# Antibody Fv variants against a DUF3085 domain-containing protein

The starting design is an antibody Fv modelled across strands, loops and a helix of its target, a DUF3085 domain-containing protein from Pseudomonadota. All structures and outcomes here are computed, and none has been measured.

Target: MHPVIHFRSRLLEVSAEPENPINPIRGSSLLDWLRVRVGDSMVLSEPDPEDWGWASEAECQGRSYLVGAYAEEEVDGNHTWMLQIEKERSFWERLLGRHAMHDDDPCFVRLHALIAAEPRFTDVVVEREP

Starting design: VH: QVQLQESGPGLVKPSETLSLTCTVSGFSVSNHDYHWVRQAPGKGLEWLGVIDTDARTAYNTPFTSRLTISVDTSKNQFSLKLSSVTAADTAVYYCARSFFMTLSHWGQGTLVTVSS VL: EIVLTQSPDFQSVTPKEKVTITCRASQSVGNLLHWYQQKPDQSPKLLIKHATSLHSGIPSRFSGSGSGTDFTLTINSLEAEDAATYYCQQFLTLPLTFGQGTKLEIK

The predicted pose of the binder on its target:
């Protein structure tokens, strides 16, 4: 189970994104927007294309995450955004059921706070997915 | 971007210990699982073992008595030692990092020859 | 230990052909089956992850399918640079295991 943040916005410069060479899916501008705003306690890599969107690796408080982004165009320049945050666990941690991602996970809390604090992002909803 | 680079002697005498180091750049070595994989000349890929974020290890069964994988967080490195080598241990040795249960990043590989 | 069996071991191919390589697991691995490409004198490169997802930077002519025990790697229009050995690999359980490899050569 991992959290997905949904929101709507016109703020991000989707048309200026690099082309996703796998599928024509947008999302890298959200990851770039986050990279410049996460500060010193989190490292977010440059976005890489995926067949489902864009992804960055993140480090936060000694842990690694996949931070994925995907956008759909809905109405004249507005987009529905999805930001997924998945905590990596070692093979042994998964086997032993340790360090599962919780609602107070520091990477999730920080990224969610950035999204929620931007007034031009609307309809912010958090869902959990398997 | 994360990068991995193997280093160590290219020639090891039989019965001695093969010792290799993988230097990791980009991300911390303590935040991921790291693996050693080898490939004998003209043969397929053989997984040797893994060290996890808490420095716990697991080794492929044929190597459990001879293989040690360790980490040095101050140098951002992890290492392989394979004791009592024979000519059968001649191979290209790769270090690799896993991410979400894939081996997504590999070093260039280093050939180690065991020769009497 | 999970055994992965690839087919064929070797195939001589012509550019622009569609190429299919299969991998069968001795027990279900769900989608934790990955494909690697290894060109001569190079390290393996992740091609397909979780059975079906293209890794970053991999051309769209590559695709993966299957789940459970039977998996397929497809190259839809072979290019000369695709001459390489291809390995499937499971990450469901330790020890990690690879298929024996499928070598593709250009005619």
């Amino acid at each position: 189970m991992h959290p997905v943040i949904h929101f709507r916005s016109r703020l991000l410069e989707v048309s200026a994104e690099p082309e996703n060479p796998i599928n024509p899916i947008r999302g890298s501008s959200l990851l770039d927007w986050l990279r410049v705003r996460v500060g010193d306690s989190m490292v977010l890599s440059e976005p890489d294309p995926e067949d489902w969107g864009w992804a960055s690796e993140a480090e936060c408080q000694g842990r690694s995450y996949l931070v994925g982004a995907y956008a759909e165009e809905e109405v004249d320049g507005n987009h529905t955004w999805m930001l997924q945050i998945e905590k990596e666990r070692s093979f042994w941690e998964r086997l032993l059921g340790r360090h599962a991602m919780h609602d107070d996970d520091p990477c999730f809390v920080r990224l969610h706070a950035l999204i929620a604090a931007e007034p031009r992002f609307t309809d912010v909803v958090v869902e959990r997915e398997p | 971007q994360v990068q991995l680079q193997e280093s160590g002697p290219g020639l090891v005498k039989p019965s001695e210990t093969l010792s290799l180091t993988c230097t990791v750049s980009g991300f911390s070595v303590s935040n991921h699982d790291y693996h050693w994989v080898r490939q004998a000349p003209g043969k397929g890929l053989e997984w040797l073992g893994v060290i996890d974020t808490d420095a716990r290890t697991a080794y492929n069964t044929p190597f459990t008595s001879r293989l040690t994988i360790s980490v040095d967080t101050s140098k951002n490195q992890f290492s392989l030692k394979l004791s009592s080598v024979t000519a059968a241990d001649t191979a290209v040795y790769y270090c690799a990092r896993s991410f979400f249960m894939t081996l997504s990043h590999w070093g260039q590989g280093t050939l180690v020859t065991v020769s009497s | 230990e999970i055994v992965l069996t690839q087919s064929p071991d070797f195939q001589s191919v012509t550019p622009k052909e569609k190429v299919t390589i299969t991998c069968r697991a001795s027990q279900s691995v769900g989608n934790l089956l990955h494909w690697y490409q290894q060109k001569p004198d190079q390290s393996p490169k992740l091609l397909i992850k979780h059975a079906t997802s293209l890794h970053s930077g991999i051309p769209s002519r590559f695709s993966g399918s299957g789940s459970g025990t039977d998996f397929t790697l497809t190259i839809n229009s072979l290019e000369a640079e695709d001459a390489a050995t291809y390995y499937c690999q499971q990450f469901l359980t330790l020890p990690l295991t690879f298929g024996q490899g499928t070598k593709l050569e250009i005619k």

Numbering is sequential along each chain. Antibody residues are labelled heavy or light.

In CDR-H3, heavy F99 and F100 lie on the strands around target L66 and E88, and heavy R97 forms a salt bridge with target E57. CDR-H1 hydrogen-bonds to target E59, S64 and E88, while CDR-H2 and CDR-L3 meet the helix at target W92 and F91. Each mutant is made from, and compared with, the template, meaning the best design so far.

1. Light F91Y is computed to be favorable and becomes the template. The phenylalanine only grazes target F91, whereas the tyrosine rests against it. Heavy V50 and light L94 also gain contact with target W92, while heavy D52 loses its packing against target S90 and heavy F99 leaves target Y65. A closer fit around the helix's aromatic rings probably outweighs those losses.

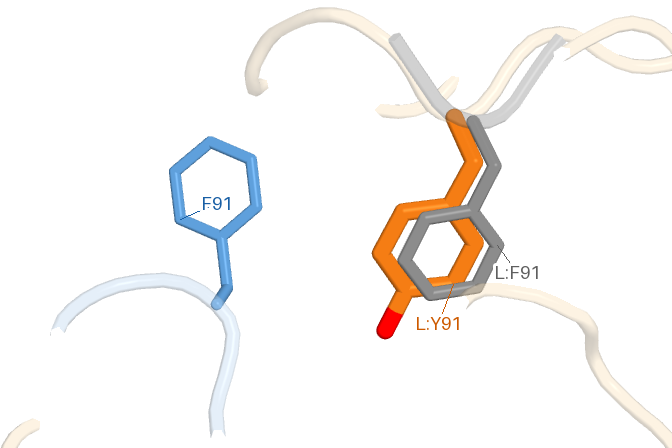
Light F91Y beside target F91, with the old side chain gray, the new one orange and the target blue. In every panel, a dashed line is a polar contact in that particular model; some don't hold up in repeat predictions, and the text doesn't count them.

2. Light L94F is predicted to be tolerated, with no clear gain, so the template stays. Either side chain lies against target F91 and W92, suggesting that leucine already supplies enough nonpolar surface. A hydrogen bond appears between light S56 and the backbone of target P49, to no evident benefit.

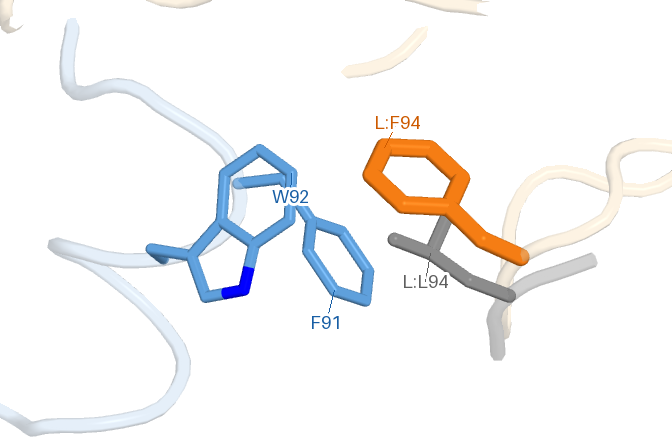
Light L94F with target F91 and W92.

3. With heavy N31L, predicted affinity holds level, and the change is not kept. The asparagine hydrogen-bonds to target E59 and touches target G62; leucine gives up the bond and lies along target E59, G62 and R63. Among other shifts, heavy H32 loses its hydrogen bond to target S64. Added packing may roughly offset the lost polar contacts.

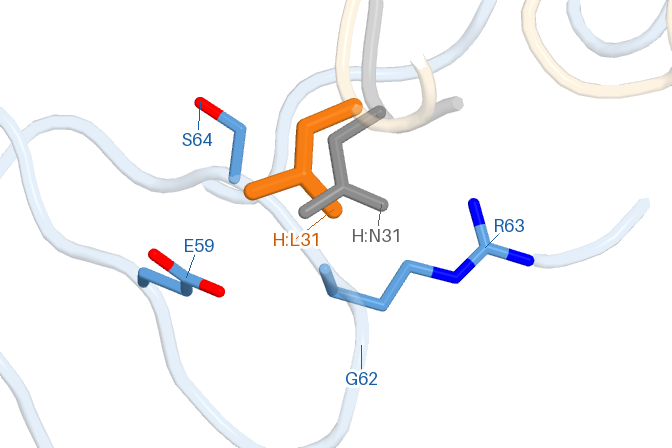
Heavy N31L with target E59, G62, R63 and S64.

4. Heavy R97N/F99I is predicted to be severely damaging and is dropped. In the template, the arginine pairs with target E57 and the phenylalanine covers target E57, L66 and E88. The mutant cannot be placed reliably on the target. Removing both a complementary charge and a broad ring plausibly undermines the hold on the strands, but their effects cannot be separated.

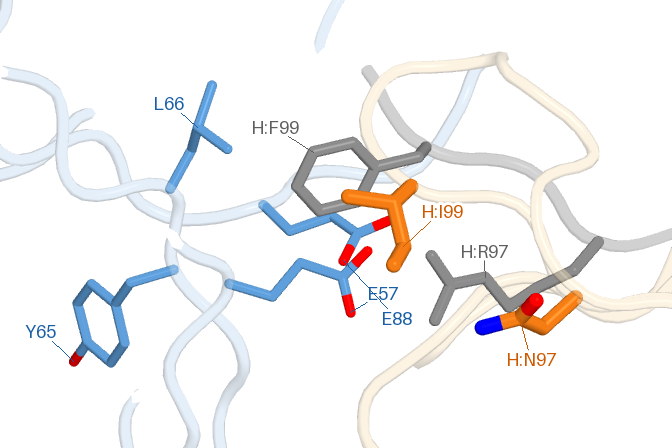
Heavy R97N/F99I with target E57, Y65, L66 and E88.

5. The modelled interface deteriorates sharply with heavy V50K/light L32Y, and the template stands. Heavy V50 originally sits against target W92, while light L32 has no stable partner. The mutant binds in another orientation in the model, its lysine hydrogen-bonding to the backbone of target P130 and its tyrosine to target E127. A charge beside the tryptophan may disfavor the original arrangement, though neither change is tested alone.

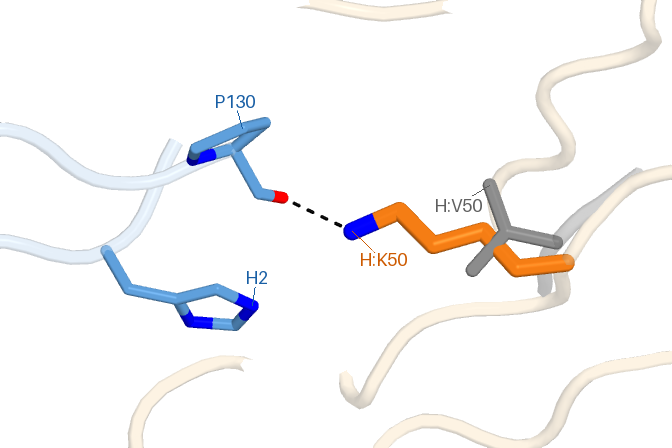
Heavy V50K with target H2 and P130, the old binder laid onto the new pose.

6. Predicted affinity falls with heavy R56G, which is set aside. The arginine leans on target W92 despite the like charge of nearby target R98. Glycine removes that repulsion but hardly reaches the tryptophan, so the long side chain seems worth its electrostatic cost.

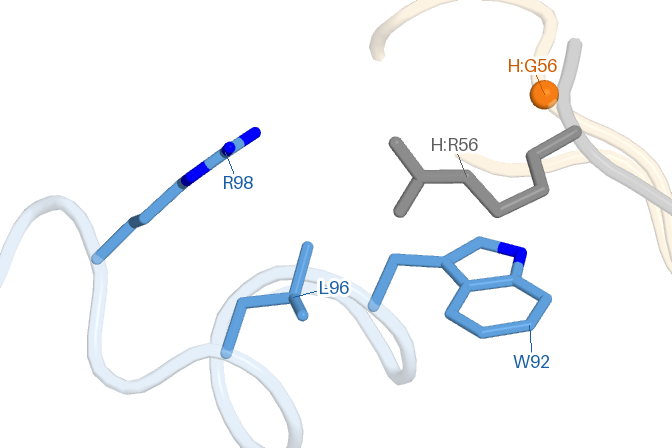
Heavy R56G with target W92, L96 and R98.

7. Heavy R56L is computed to be strongly unfavorable and is discarded. Like arginine, leucine contacts target W92, but heavy V50 and light L94 come away from that ring, and light Y91 from target F91. The branched side chain may meet the tryptophan in a way that spoils the surrounding fit.

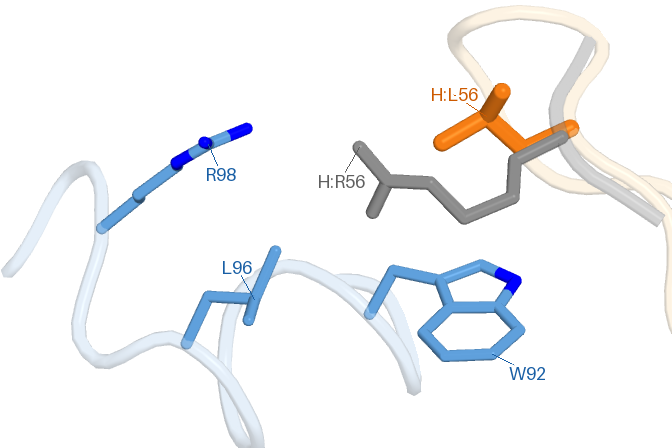
Heavy R56L with target W92, L96 and R98.

8. With heavy H32N/S98R the modelled interface deteriorates, so neither change is kept. The histidine hydrogen-bonds to target S64 and E88, and asparagine retains only the former bond. Where serine merely skims target E88, arginine forms a salt bridge with it and hydrogen-bonds to the backbone of target R89. However, packing is lost between heavy D33 and target S90, and between heavy R56 and target W92. The new bonds may come at the expense of the fit near the helix.

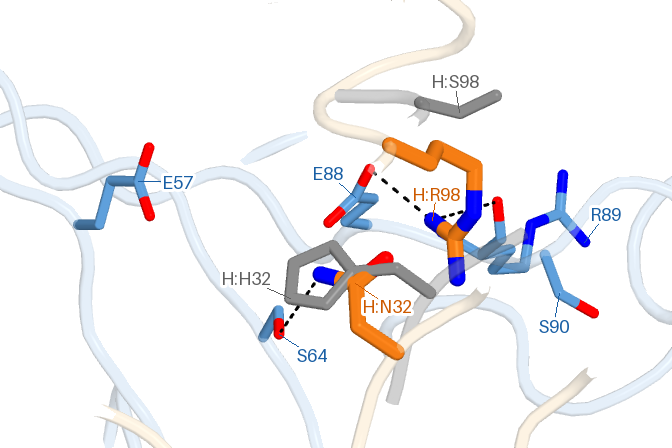
Heavy H32N/S98R with target E57, S64, E88, R89 and S90.

9. Light L92F is computed to be neutral, leaving the template in place. Both residues only brush target F91, so the ring apparently finds nothing further to cover.

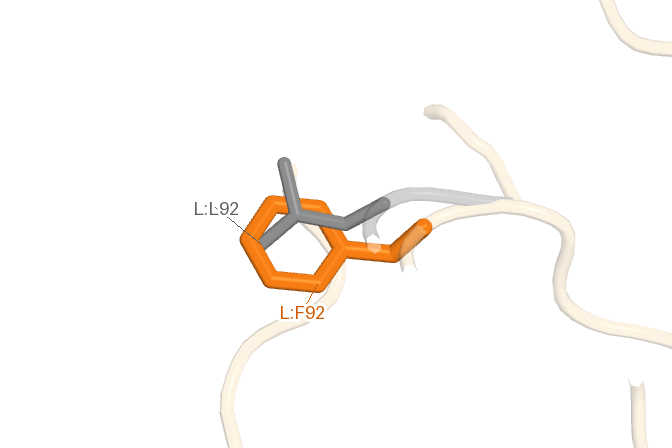
Light L92F, with no target residue near enough to draw.

10. Heavy A58L is predicted to be damaging and is not adopted. Alanine and leucine both touch target W92, but with leucine, heavy V50 and light L94 lose that ring and light Y91 loses target F91. The same losses accompany heavy R56L, which suggests that the fit around the helix is easily disturbed.

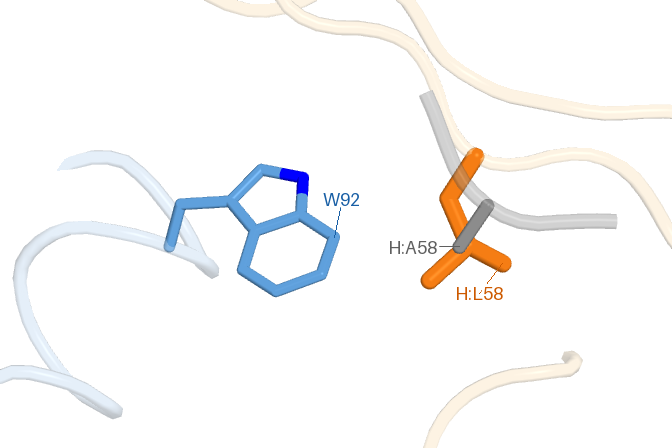
Heavy A58L with target W92.

11. Predicted affinity falls steeply with heavy R56W, and the arginine stays. No dependable bound structure emerges, so what replaces its contact with target W92 is unknown. Since glycine, leucine and tryptophan all do worse, the position may need a long, flexible side chain with a polar tip.

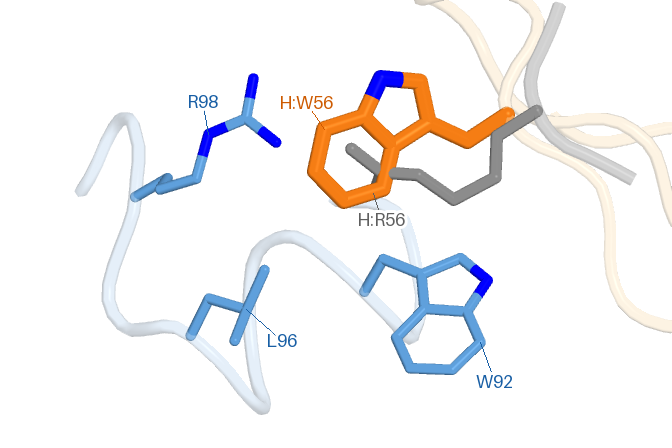
Heavy R56W with target W92, L96 and R98.

12. Light L92M leaves predicted affinity about the same and is not carried forward. Methionine, like leucine and phenylalanine, stays at the fringe of target F91, consistent with a position that contributes little.

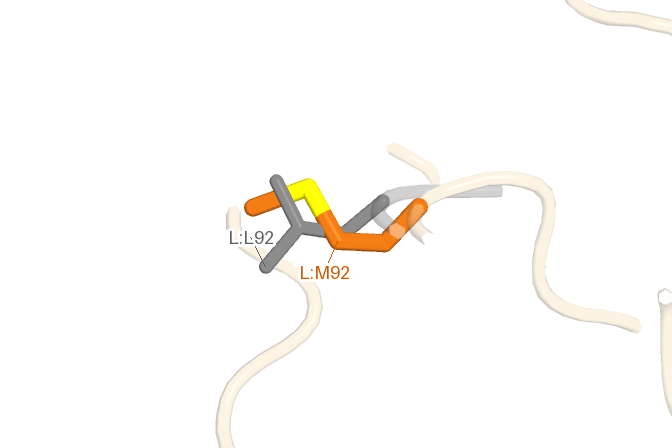
Light L92M, with no target residue close enough to show.

13. The modelled interface improves with heavy M101Q, and this mutant becomes the template. Both side chains lie against target R94, and heavy F99 regains its contact with target Y65. A polar amide may suit the charged arginine better than methionine does, although no hydrogen bond between them is seen.

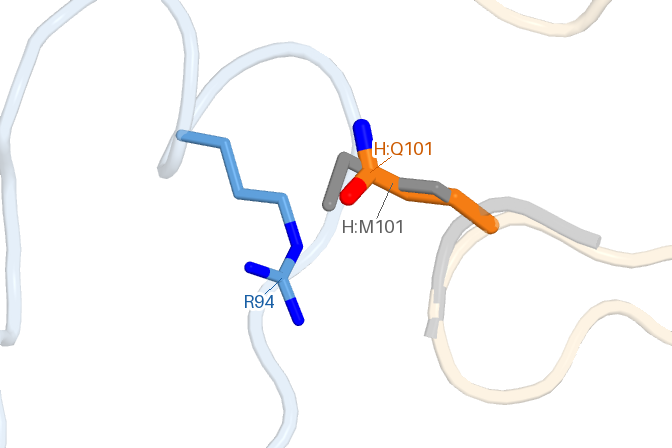
Heavy M101Q with target R94.

14. Heavy F27V/A58V is computed to be unfavorable and is dropped. The phenylalanine spans target V43, E57 and E59, whereas heavy V27 scarcely reaches the glutamates. Heavy V58 makes less contact with target W92 than alanine does. Heavy S28 also loses its backbone hydrogen bond to target E59, and heavy V50 parts from target W92. Both sites loosen, so either change could be responsible.

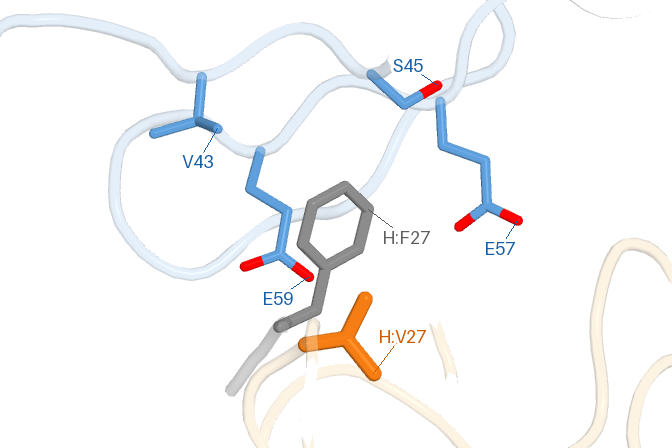
Heavy F27V with target V43, S45, E57 and E59.

15. Heavy N31L/Y34K is predicted to be advantageous, and both changes enter the template. Leucine again trades a hydrogen bond to target E59 for packing along target E59, G62 and R63. Heavy position 34 has no lasting target contact before or after. Heavy F27 leaves target E57 and E59, and heavy H32 loses its bond to target S64, so the contacts do not explain the gain. Heavy N31L alone is neutral on an earlier template, which hints at a role for the lysine or the combination.

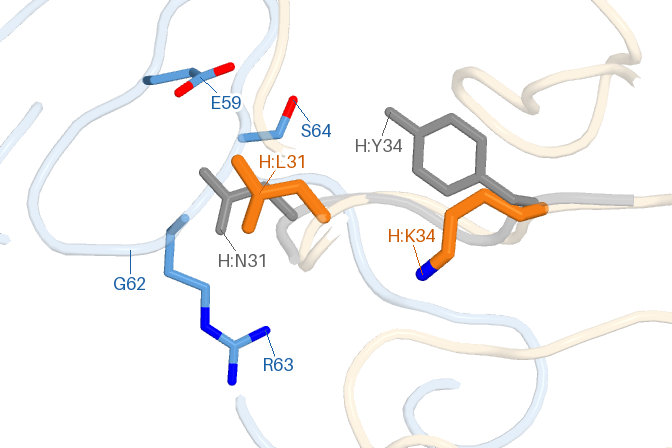
Heavy N31L/Y34K with target E59, G62, R63 and S64.

16. On this template, light L94F is computed to make no real difference, and leucine is retained. Both residues contact target F91 and W92. Heavy Q101, light L54 and light S56 gain hydrogen bonds to target R89, D51 and P49 respectively, showing that extra modelled bonds need not raise predicted affinity.

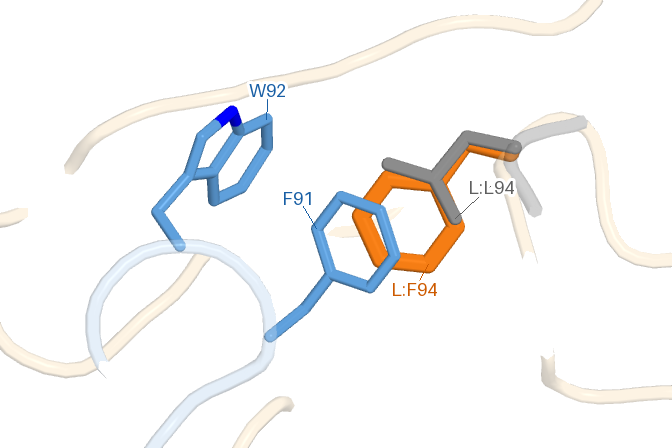
Light L94F beside target F91 and W92.

17. Heavy S98R alone is predicted to be highly damaging and is rejected. Arginine again replaces serine's marginal contact with a salt bridge to target E88. Hydrogen bonds appear elsewhere, but heavy F99 loses target Y65 and light L54 loses target I22. Both mutants carrying this arginine fare worse, perhaps because its bulk displaces packing that matters more than the charge pair.

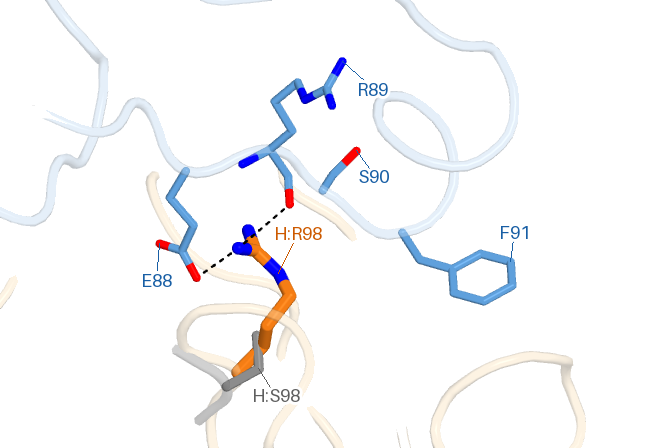
Heavy S98R with target E88, R89, S90 and F91.

The best design of the series combines heavy N31L/Y34K/M101Q with light F91Y. It is computed to be far more favorable than the start, and its interface is predicted with confidence.

Final design: VH: QVQLQESGPGLVKPSETLSLTCTVSGFSVSLHDKHWVRQAPGKGLEWLGVIDTDARTAYNTPFTSRLTISVDTSKNQFSLKLSSVTAADTAVYYCARSFFQTLSHWGQGTLVTVSS VL: EIVLTQSPDFQSVTPKEKVTITCRASQSVGNLLHWYQQKPDQSPKLLIKHATSLHSGIPSRFSGSGSGTDFTLTINSLEAEDAATYYCQQYLTLPLTFGQGTKLEIK

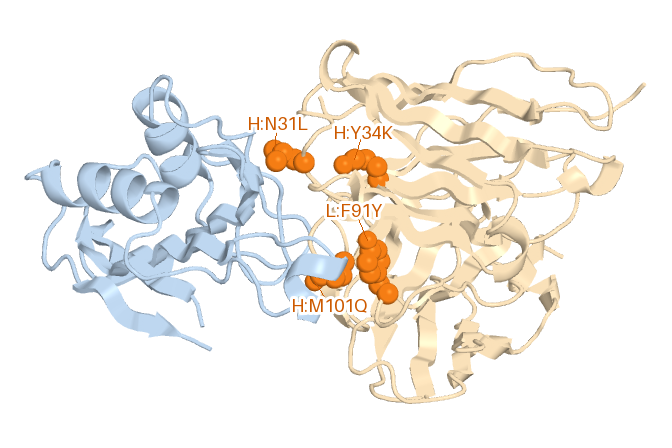
The whole final complex, with the target pale blue, the binder pale orange and side chains that differ from the start as orange spheres.

On the target's strands, the predictions favor keeping a positive charge at heavy 97 opposite target E57, together with aromatic rings at heavy 99 and 100 over target L66 and E88. Heavy H32 and D33 hydrogen-bond to target E88 and the backbone of target F91, and light K49 pairs with target E50, though none of these positions is tested singly.

At the helix, they favor tyrosine at light 91 against target F91, glutamine at heavy 101 against target R94, and arginine at heavy 56 with a small alanine at heavy 58 around target W92. Leucine and phenylalanine serve equally at light 94, and light 92 accepts the nonpolar residues tried. In CDR-H1, heavy L31 and K34 are favored as a pair.

The predictions argue against replacing heavy R56, enlarging heavy A58, putting arginine at heavy 98, or removing heavy R97 and F99 together. Lysine at heavy 50 and valine at heavy 27 are also suspect, though each is seen only alongside another change. Overall, they favor preserving the fit around target F91 and W92 over adding bulk or a new salt bridge.